# Antibody Fv mutations against a Pseudomonas phage tail protein

Target, phage tail protein from Pseudomonas (possibly one domain of it): MANQARGQRDYLLSVAAIRIAPLQDAADLDEATTAEVALLKKWKQYRVAVNRVPDQPDYPLSITWPVEPS

Parent sequence, an antibody Fv with heavy chain H: and light chain L:, each numbered sequentially from its first residue: VH: QVQLVQSGAEVRKPGASVTVSCKTSGYTFTEDLAVWVRQAPGQGLEWMGVIFPDDGETYFAQKFKGRVTLTRDTSTSTVFMELSSLRSDDTAIYYCAREKLFIVGGTFVSKVDFWGQGTLVTVSS VL: DIVMTQSPLSLPVTPGEAASISCRSSQSVVDLFGNSVLDWYLQKPGQSPQLLIYLASYRYTGVPHRFSGSGSGTEFTLKISRVEAEDVGVYYCMQMRARPTFGQGTKVEIK

Modelled complex:
Amino acid sequence: MANQARGQRDYLLSVAAIRIAPLQDAADLDEATTAEVALLKKWKQYRVAVNRVPDQPDYPLSITWPVEPS
Amino acid sequence: QVQLVQSGAEVRKPGASVTVSCKTSGYTFTEDLAVWVRQAPGQGLEWMGVIFPDDGETYFAQKFKGRVTLTRDTSTSTVFMELSSLRSDDTAIYYCAREKLFIVGGTFVSKVDFWGQGTLVTVSS
Amino acid sequence: DIVMTQSPLSLPVTPGEAASISCRSSQSVVDLFGNSVLDWYLQKPGQSPQLLIYLASYRYTGVPHRFSGSGSGTEFTLKISRVEAEDVGVYYCMQMRARPTFGQGTKVEIK
Repeated sequence: MANQARGQRDYLLSVAAIRIAPLQDAADLDEATTAEVALLKKWKQYRVAVNRVPDQPDYPLSITWPVEPS
Repeated sequence: QVQLVQSGAEVRKPGASVTVSCKTSGYTFTEDLAVWVRQAPGQGLEWMGVIFPDDGETYFAQKFKGRVTLTRDTSTSTVFMELSSLRSDDTAIYYCAREKLFIVGGTFVSKVDFWGQGTLVTVSS
Repeated sequence: DIVMTQSPLSLPVTPGEAASISCRSSQSVVDLFGNSVLDWYLQKPGQSPQLLIYLASYRYTGVPHRFSGSGSGTEFTLKISRVEAEDVGVYYCMQMRARPTFGQGTKVEIK
């Protein structure tokens, strides 16, 4: 149902926010390694994709959930 | 097989600019980073900068900010380094190298593992 | 910038003897995940640099086991347990914690 899909999306957005925050702070302070910058970009791309899950053609009946950065 | 093949030697006068190209093969160009390092004759290695080929974002050593431009062409898997306002102490061998992104112990890290053959740039009046 | 200081700058060795090269950073090279982002390179005469050790202690693929790296934070050591003729060249440490910087290099040569 749409309520379960919205709940999953909100959870994944909260996970992404937790992962992004320290990486973003390090990048903003010019203290990130290049690997940390790369990971930040991957988490941001993931967060955008999660936010746009409702835009998928068959939402909420068939959902392709984005894969977290490994 | 991973390869980075650089353009040939260059000679320039002070005040000019030079561009060195680095054609990559054997890996997915946009998944890893491209690094530039130089070495003046008889001297050590000096890191210059890095480009993210995916979006073109760059970072430079402070010494080179304002004089170095890094670009890429994703259709040919090629990275370019331009150094402007050349001085005689810019005479060096210029290397491109791959910075591979990977995971160790559950953490995201990198290593510079494949290097081009080097390009001699000579700046003389 | 993080300054990397190598010692010694010149290291003549007899084949079969051990060699030890130190590298000290002016600040910690530990990343957000606790890794010491310190790599070792060898530049053989007339060649491009080649990676030996990454993250202070991980041996790169194909690097002989006589090479080992240790240390954390600000103090690092590269050891060669039995030096061979093919090990001649200049050894560099490099930190990647901030804008990367190399040590001055340690020239290893056969005496």

The structures and the binding effects described here are all computed estimates, and only experiments could confirm them.

## Threonine in place of H:Ile103, asparagine in place of L:Ser36

What happens when a greasy side chain in CDR-H3 becomes smaller and more polar, while a small polar residue in CDR-L1 becomes a larger one?

Result: Predicted binding is essentially unchanged, and the parent sequence stays as it was. H:Ile103 packs against the target's Ser70, whereas H:Thr103 only grazes it. L:36 has no lasting contact with the target before or after. The lost packing may matter little because Ser70 is itself small and polar, though the paired mutations cannot be separated.

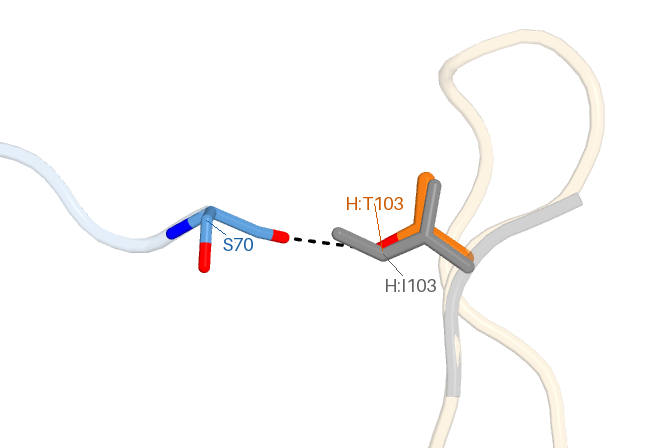
Close-up of threonine in place of H:Ile103, with the old side chain in gray, the new one in orange and the target's Ser70 in blue. Each close-up shows one of several predicted models, with close polar atoms joined by dashes; some don't hold up in repeat predictions, and the text doesn't count them.

## Isoleucine in place of H:Phe102, threonine in place of H:Ser110

Can CDR-H3 exchange an aromatic ring for a branched aliphatic chain at one position and gain a methyl group at another?

Result: This double mutant is inferior by the score, so neither mutation is kept. In the parent sequence, H:Phe102 makes no stable contact with the target, and H:Ser110 lightly touches the target's Thr34 and Ala35. The mutant yields no dependable pose, so its contacts are unknown. The old contacts do not explain the loss, nor show which mutation causes it.

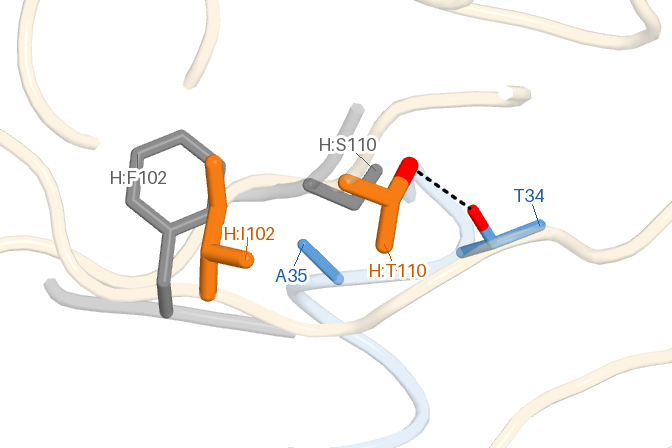
Close-up of isoleucine in place of H:Phe102 and threonine in place of H:Ser110, with the target's Thr34 and Ala35.

## Lysine in place of L:Met96

Does a positive charge suit CDR-L3 where a flexible, uncharged methionine sits?

Result: The mutation is predicted to weaken binding, and L:Met96 remains. That methionine makes only light contact with the target's Thr33 and Thr34. Neither threonine carries a charge that could pair with lysine, which may be part of the problem. No trustworthy pose of the mutant is available to test the idea.

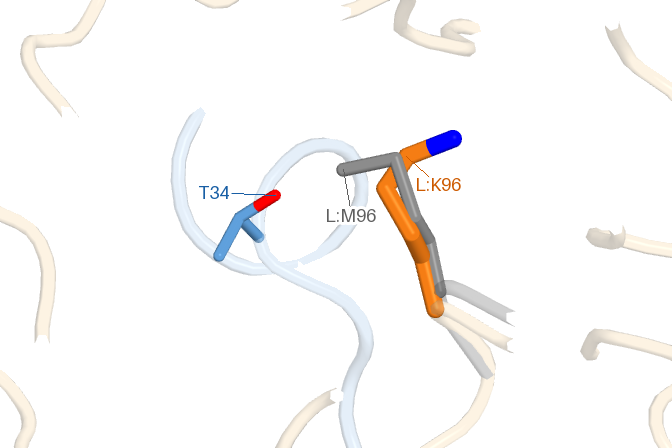
Close-up of lysine in place of L:Met96, with the target's Thr34.

## Tyrosine in place of L:Arg99

Can a neutral aromatic residue stand in for a positively charged one in CDR-L3?

Result: Predicted affinity falls sharply, and the parent sequence keeps its arginine. L:Arg99 forms a salt bridge with the target's Asp30. Tyrosine has no positive charge with which to replace that pairing, a likely reason for the drop. What the tyrosine does instead is unclear, because the mutant's modelled pose is not reliable.

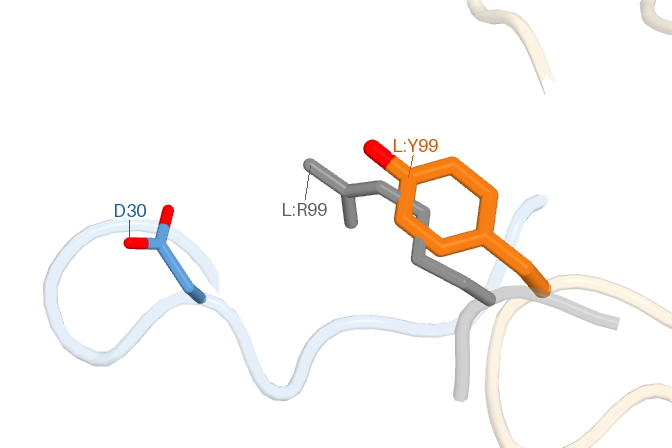
Close-up of tyrosine in place of L:Arg99, with the target's Asp30.

## Leucine in place of H:Ile103

If H:Ile103 is replaced by its isomer leucine, equally greasy but branched differently, does CDR-H3 notice?

Result: The mutant scores far below the parent sequence, which is retained. H:Ile103 packs against the target's Ser70, but where leucine would settle cannot be said with confidence. Size and polarity hardly differ between the two residues, so the known contacts leave this large loss unexplained.

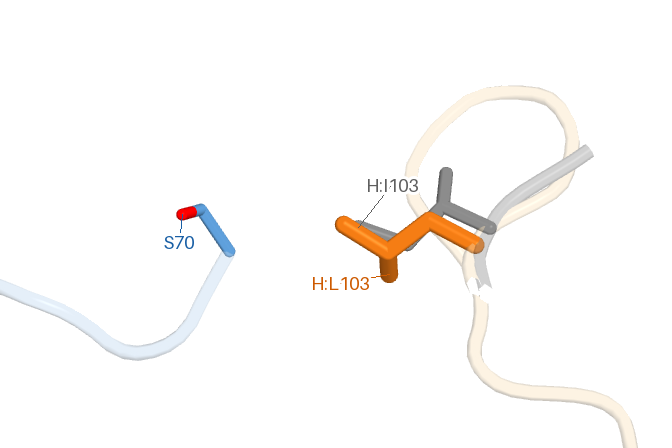
Close-up of leucine in place of H:Ile103, with the target's Ser70.

## Methionine in place of H:Phe52, threonine in place of H:Asp55

Can CDR-H2 give up an aromatic ring and a negative charge together?

Result: Predicted binding is strongly reduced, and both original residues stay. H:Phe52 packs against the target's Val37, Ala38 and Lys41, while H:Asp55 forms a salt bridge with the same Lys41. Threonine cannot supply the lost charge, and methionine lacks the ring. Either change could contribute, but this pairing does not separate them, and the mutant's own pose is uncertain.

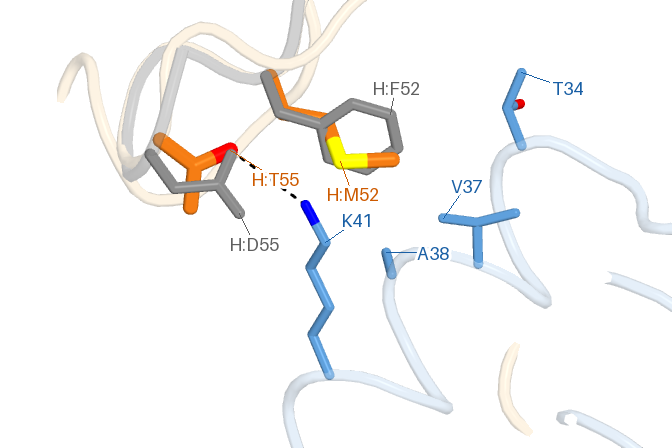
Close-up of methionine in place of H:Phe52 and threonine in place of H:Asp55, with the target's Thr34, Val37, Ala38 and Lys41.

## Alanine in place of H:Val50

How much does trimming one small greasy side chain in CDR-H2 matter?

Result: It matters a great deal by the score: the mutant is far inferior, and valine is kept. Yet H:Val50 makes only slight contact with the target's Thr34. Losing so small a contact hardly accounts for so large a fall, and without a confident mutant pose the cause remains open.

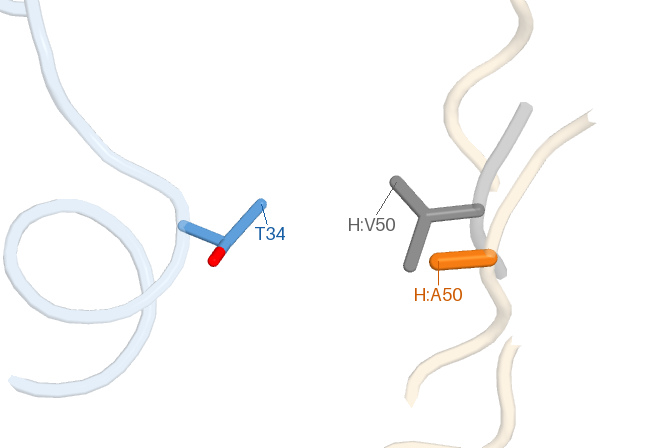
Close-up of alanine in place of H:Val50, with the target's Thr34.

## Phenylalanine in place of L:Met96

Lysine has been tried at this CDR-L3 position; would a bulky aromatic ring do better?

Result: It does not. The mutant scores far below the parent sequence, and L:Met96 stays again. The methionine lightly touches the target's Thr33 and Thr34. A rigid ring may be harder to fit here than a flexible chain, but the mutant gives no reliable pose to confirm that.

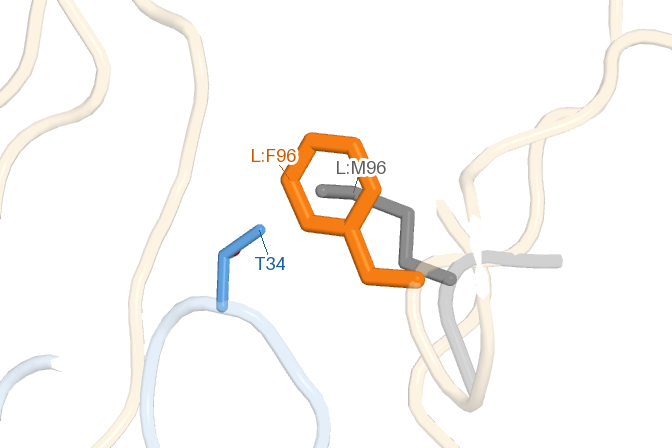
Close-up of phenylalanine in place of L:Met96, with the target's Thr34.

## Tyrosine in place of L:Asp31

Should a negative charge in CDR-L1 give way to a neutral aromatic residue that still carries a hydroxyl group?

Result: Predicted affinity falls steeply, so the aspartate remains. This is surprising, since L:Asp31 lies near the target's Glu36, and two negative charges should repel. Removing that repulsion evidently does not rescue the mutant. The contacts offer no explanation, and the new side chain cannot be placed with confidence.

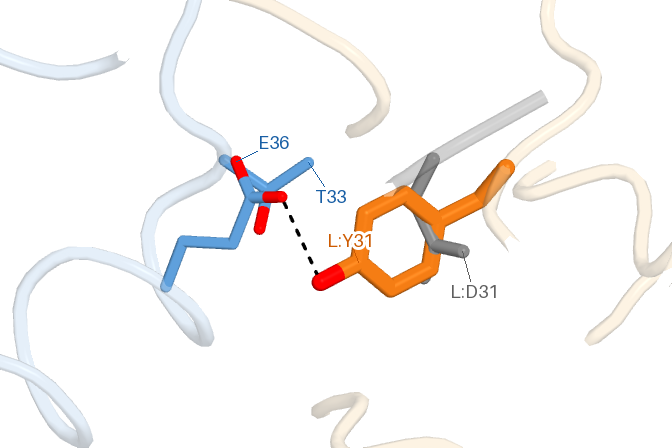
Close-up of tyrosine in place of L:Asp31, with the target's Thr33 and Glu36.

## Phenylalanine in place of L:Asp31

Does the same CDR-L1 position accept an aromatic ring without the hydroxyl group?

Result: Again the mutant is far inferior by the score, and L:Asp31 is retained. The like charge of the target's Glu36 is no longer opposed, yet no predicted benefit follows. Both aromatic replacements fail by a wide margin, so the hydroxyl group is not the deciding feature. With no dependable pose, the reason stays unknown.

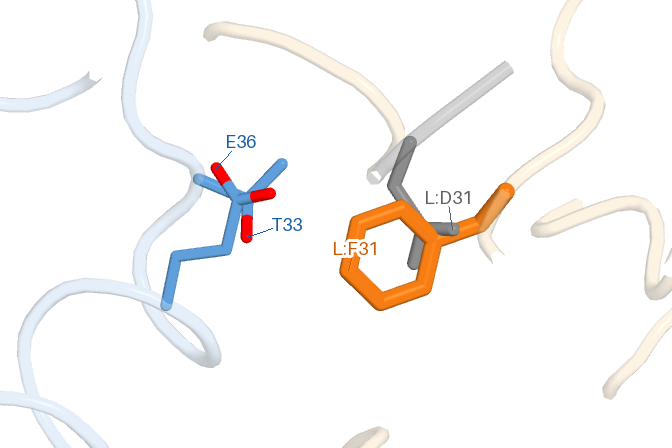
Close-up of phenylalanine in place of L:Asp31, with the target's Thr33 and Glu36.

## Leucine in place of H:Phe52

With H:Asp55 left intact, can an aliphatic side chain replace the CDR-H2 ring?

Result: The mutation is predicted to weaken binding greatly, and H:Phe52 stays. The phenylalanine packs against the target's Val37, Ala38 and Lys41. Leucine is greasy too, but it is smaller and not aromatic, so it probably fills this site less well. Its actual contacts are not confidently modelled.

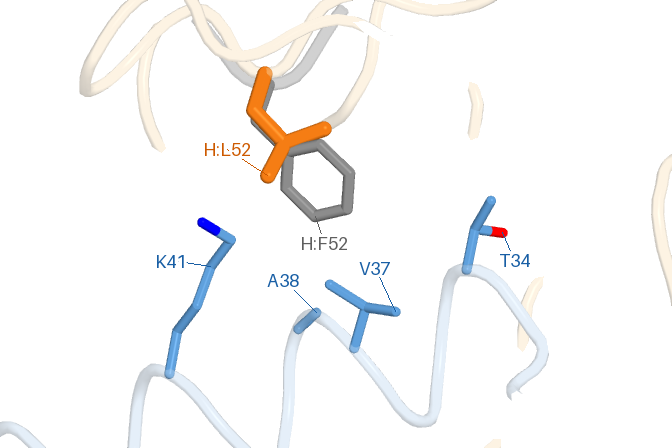
Close-up of leucine in place of H:Phe52, laid onto the earlier design's pose, with the target's Thr34, Val37, Ala38 and Lys41.

## Valine in place of H:Ala34, leucine in place of H:Phe108

What if CDR-H1 gains a little bulk while CDR-H3 trades an aromatic ring for a smaller aliphatic chain?

Result: Predicted binding is improved, and this double mutant becomes the parent sequence. H:Phe108 packs against the target's Ala35, Ala38, Leu39 and Lys42; H:Leu108 keeps all of these except Ala35. Position H:34 has no stable target contact in either version. Leucine evidently preserves most of the greasy packing, but the gain cannot be assigned to either mutation.

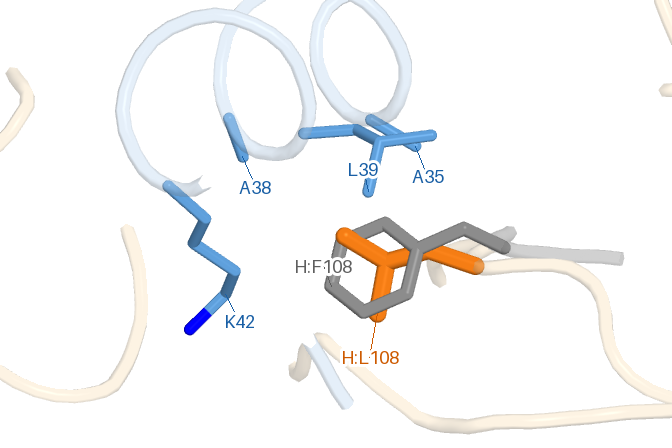
Close-up of leucine in place of H:Phe108, with the target's Ala35, Ala38, Leu39 and Lys42.

## Glutamate in place of H:Asp54

Does lengthening an acidic side chain in CDR-H2, with its charge unchanged, make a difference?

Result: The mutant scores above its parent and is carried forward. H:Asp54 has no stable contact with the target, whereas H:Glu54 just reaches the target's Gln45. The extra length probably allows this light polar contact, which may contribute to the gain.

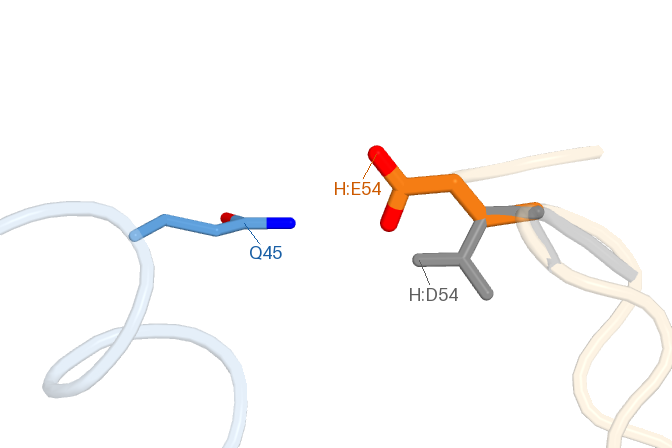
Close-up of glutamate in place of H:Asp54, with the target's Gln45.

## Serine in place of H:Phe52, histidine in place of H:Leu108

Can two greasy positions, one in CDR-H2 and one in CDR-H3, turn polar together?

Result: Predicted affinity drops heavily, and the parent sequence is unchanged. There, H:Phe52 packs against the target's Thr34, Val37, Ala38 and Lys41, and H:Leu108 against Ala38, Leu39 and Lys42. Small, polar serine is poorly suited to replace a ring in such packing, and histidine is more polar than leucine. Their separate shares are unknown, as is the mutant's pose.

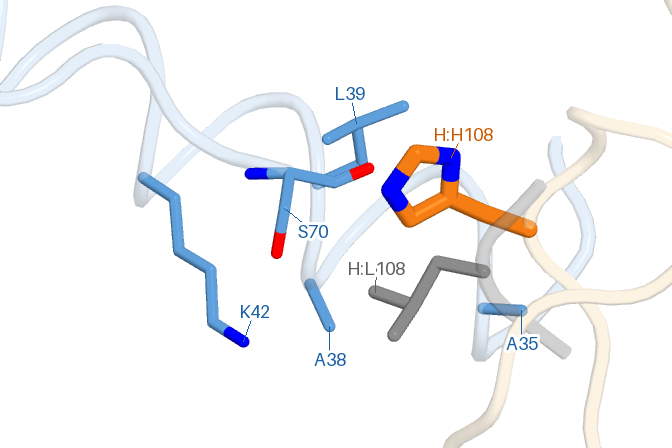
Close-up of histidine in place of H:Leu108, with the target's Ala35, Ala38, Leu39, Lys42 and Ser70.

## Tyrosine in place of L:Arg99, in the updated parent sequence

Now that the heavy chain has changed, does CDR-L3 tolerate the loss of this arginine?

Result: No, the mutant is again far inferior by the score, and L:Arg99 is kept. This time the new contact is visible: L:Tyr99 forms a hydrogen bond with the target's Asp30, where arginine forms a salt bridge. The likely shortfall is charge, since a neutral partner does not replace the ionic pairing.

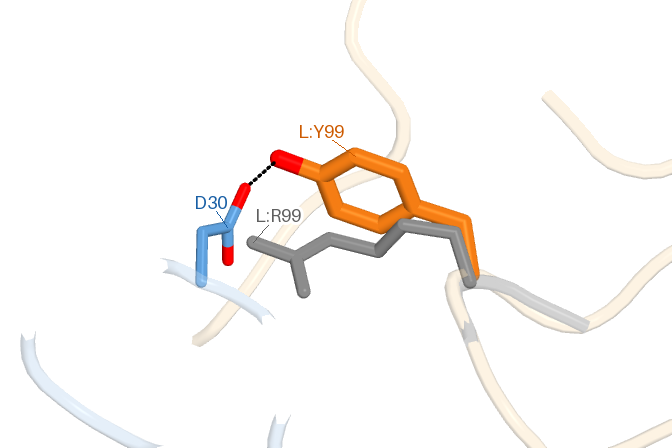
Close-up of tyrosine in place of L:Arg99 in the updated parent sequence, with the target's Asp30.

## Phenylalanine in place of H:Ile103

Threonine and leucine have been tried at this CDR-H3 position; what does a large aromatic ring do?

Result: The mutation is predicted to strengthen binding by a large margin, and it enters the parent sequence. H:Ile103 packs against the target's Ser70 alone. H:Phe103 keeps that contact and adds Leu39 and Pro69. The larger, greasy ring probably gains by covering more nonpolar surface.

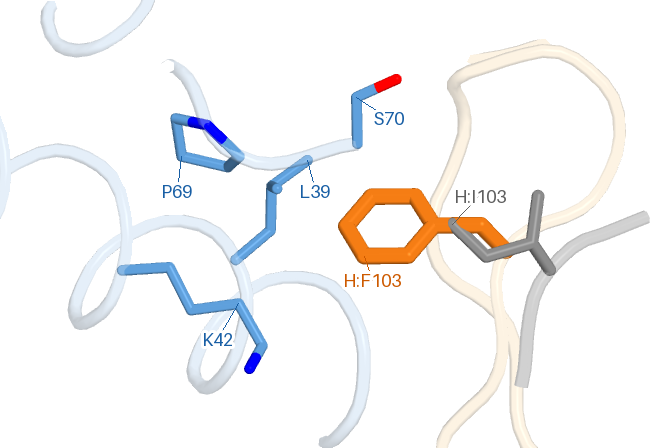
Close-up of phenylalanine in place of H:Ile103, with the target's Leu39, Lys42, Pro69 and Ser70.

## The overall best design

This last mutant is the best overall, scoring far above the starting design. It carries H:Val34, H:Glu54, H:Phe103 and H:Leu108.

Final sequence: VH: QVQLVQSGAEVRKPGASVTVSCKTSGYTFTEDLVVWVRQAPGQGLEWMGVIFPEDGETYFAQKFKGRVTLTRDTSTSTVFMELSSLRSDDTAIYYCAREKLFFVGGTLVSKVDFWGQGTLVTVSS VL: DIVMTQSPLSLPVTPGEAASISCRSSQSVVDLFGNSVLDWYLQKPGQSPQLLIYLASYRYTGVPHRFSGSGSGTEFTLKISRVEAEDVGVYYCMQMRARPTFGQGTKVEIK

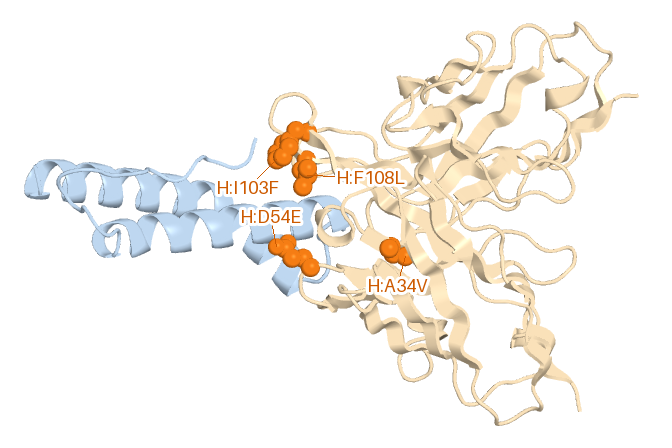
The whole final complex, with the target in pale blue, the binder in pale orange and the side chains that differ from the start as orange spheres.

## What this target wants from a binder

The predictions favor a greasy heavy-chain surface flanked by well-placed charges. In CDR-H2, position 52 calls for phenylalanine against the target's Thr34, Val37, Ala38 and Lys41. Leucine alone costs much of the predicted binding, and the mutants with methionine or serine, each paired with another mutation, fare no better. H:Asp55 and H:Glu57 both form salt bridges with Lys41, so acidic residues look sensible there, although neither is tested alone. Glutamate is favored at H:54, where it reaches Gln45.

In CDR-H3, position 103 favors phenylalanine, which packs against Leu39, Pro69 and Ser70. Greasiness alone is not enough: leucine there scores far below isoleucine. Leucine at H:108 suits Ala38, Leu39 and Lys42, though its benefit is known only together with H:Val34. Histidine there is doubtful, having been tried only alongside the loss of H:Phe52.

In the light chain, position 99 needs a positive charge for Asp30; tyrosine fails in both settings, even with a hydrogen bond. L:Met96 is best left alone, since lysine and phenylalanine both lower the score. L:Asp31 should also stay, despite its closeness to Glu36, because tyrosine and phenylalanine both score far worse.

Two cautions follow. Aromatic rings help at some positions and hurt at others, so each site needs its own test. And a light contact does not make a residue expendable: trimming H:Val50 to alanine is predicted to be very costly, for reasons the contacts do not reveal.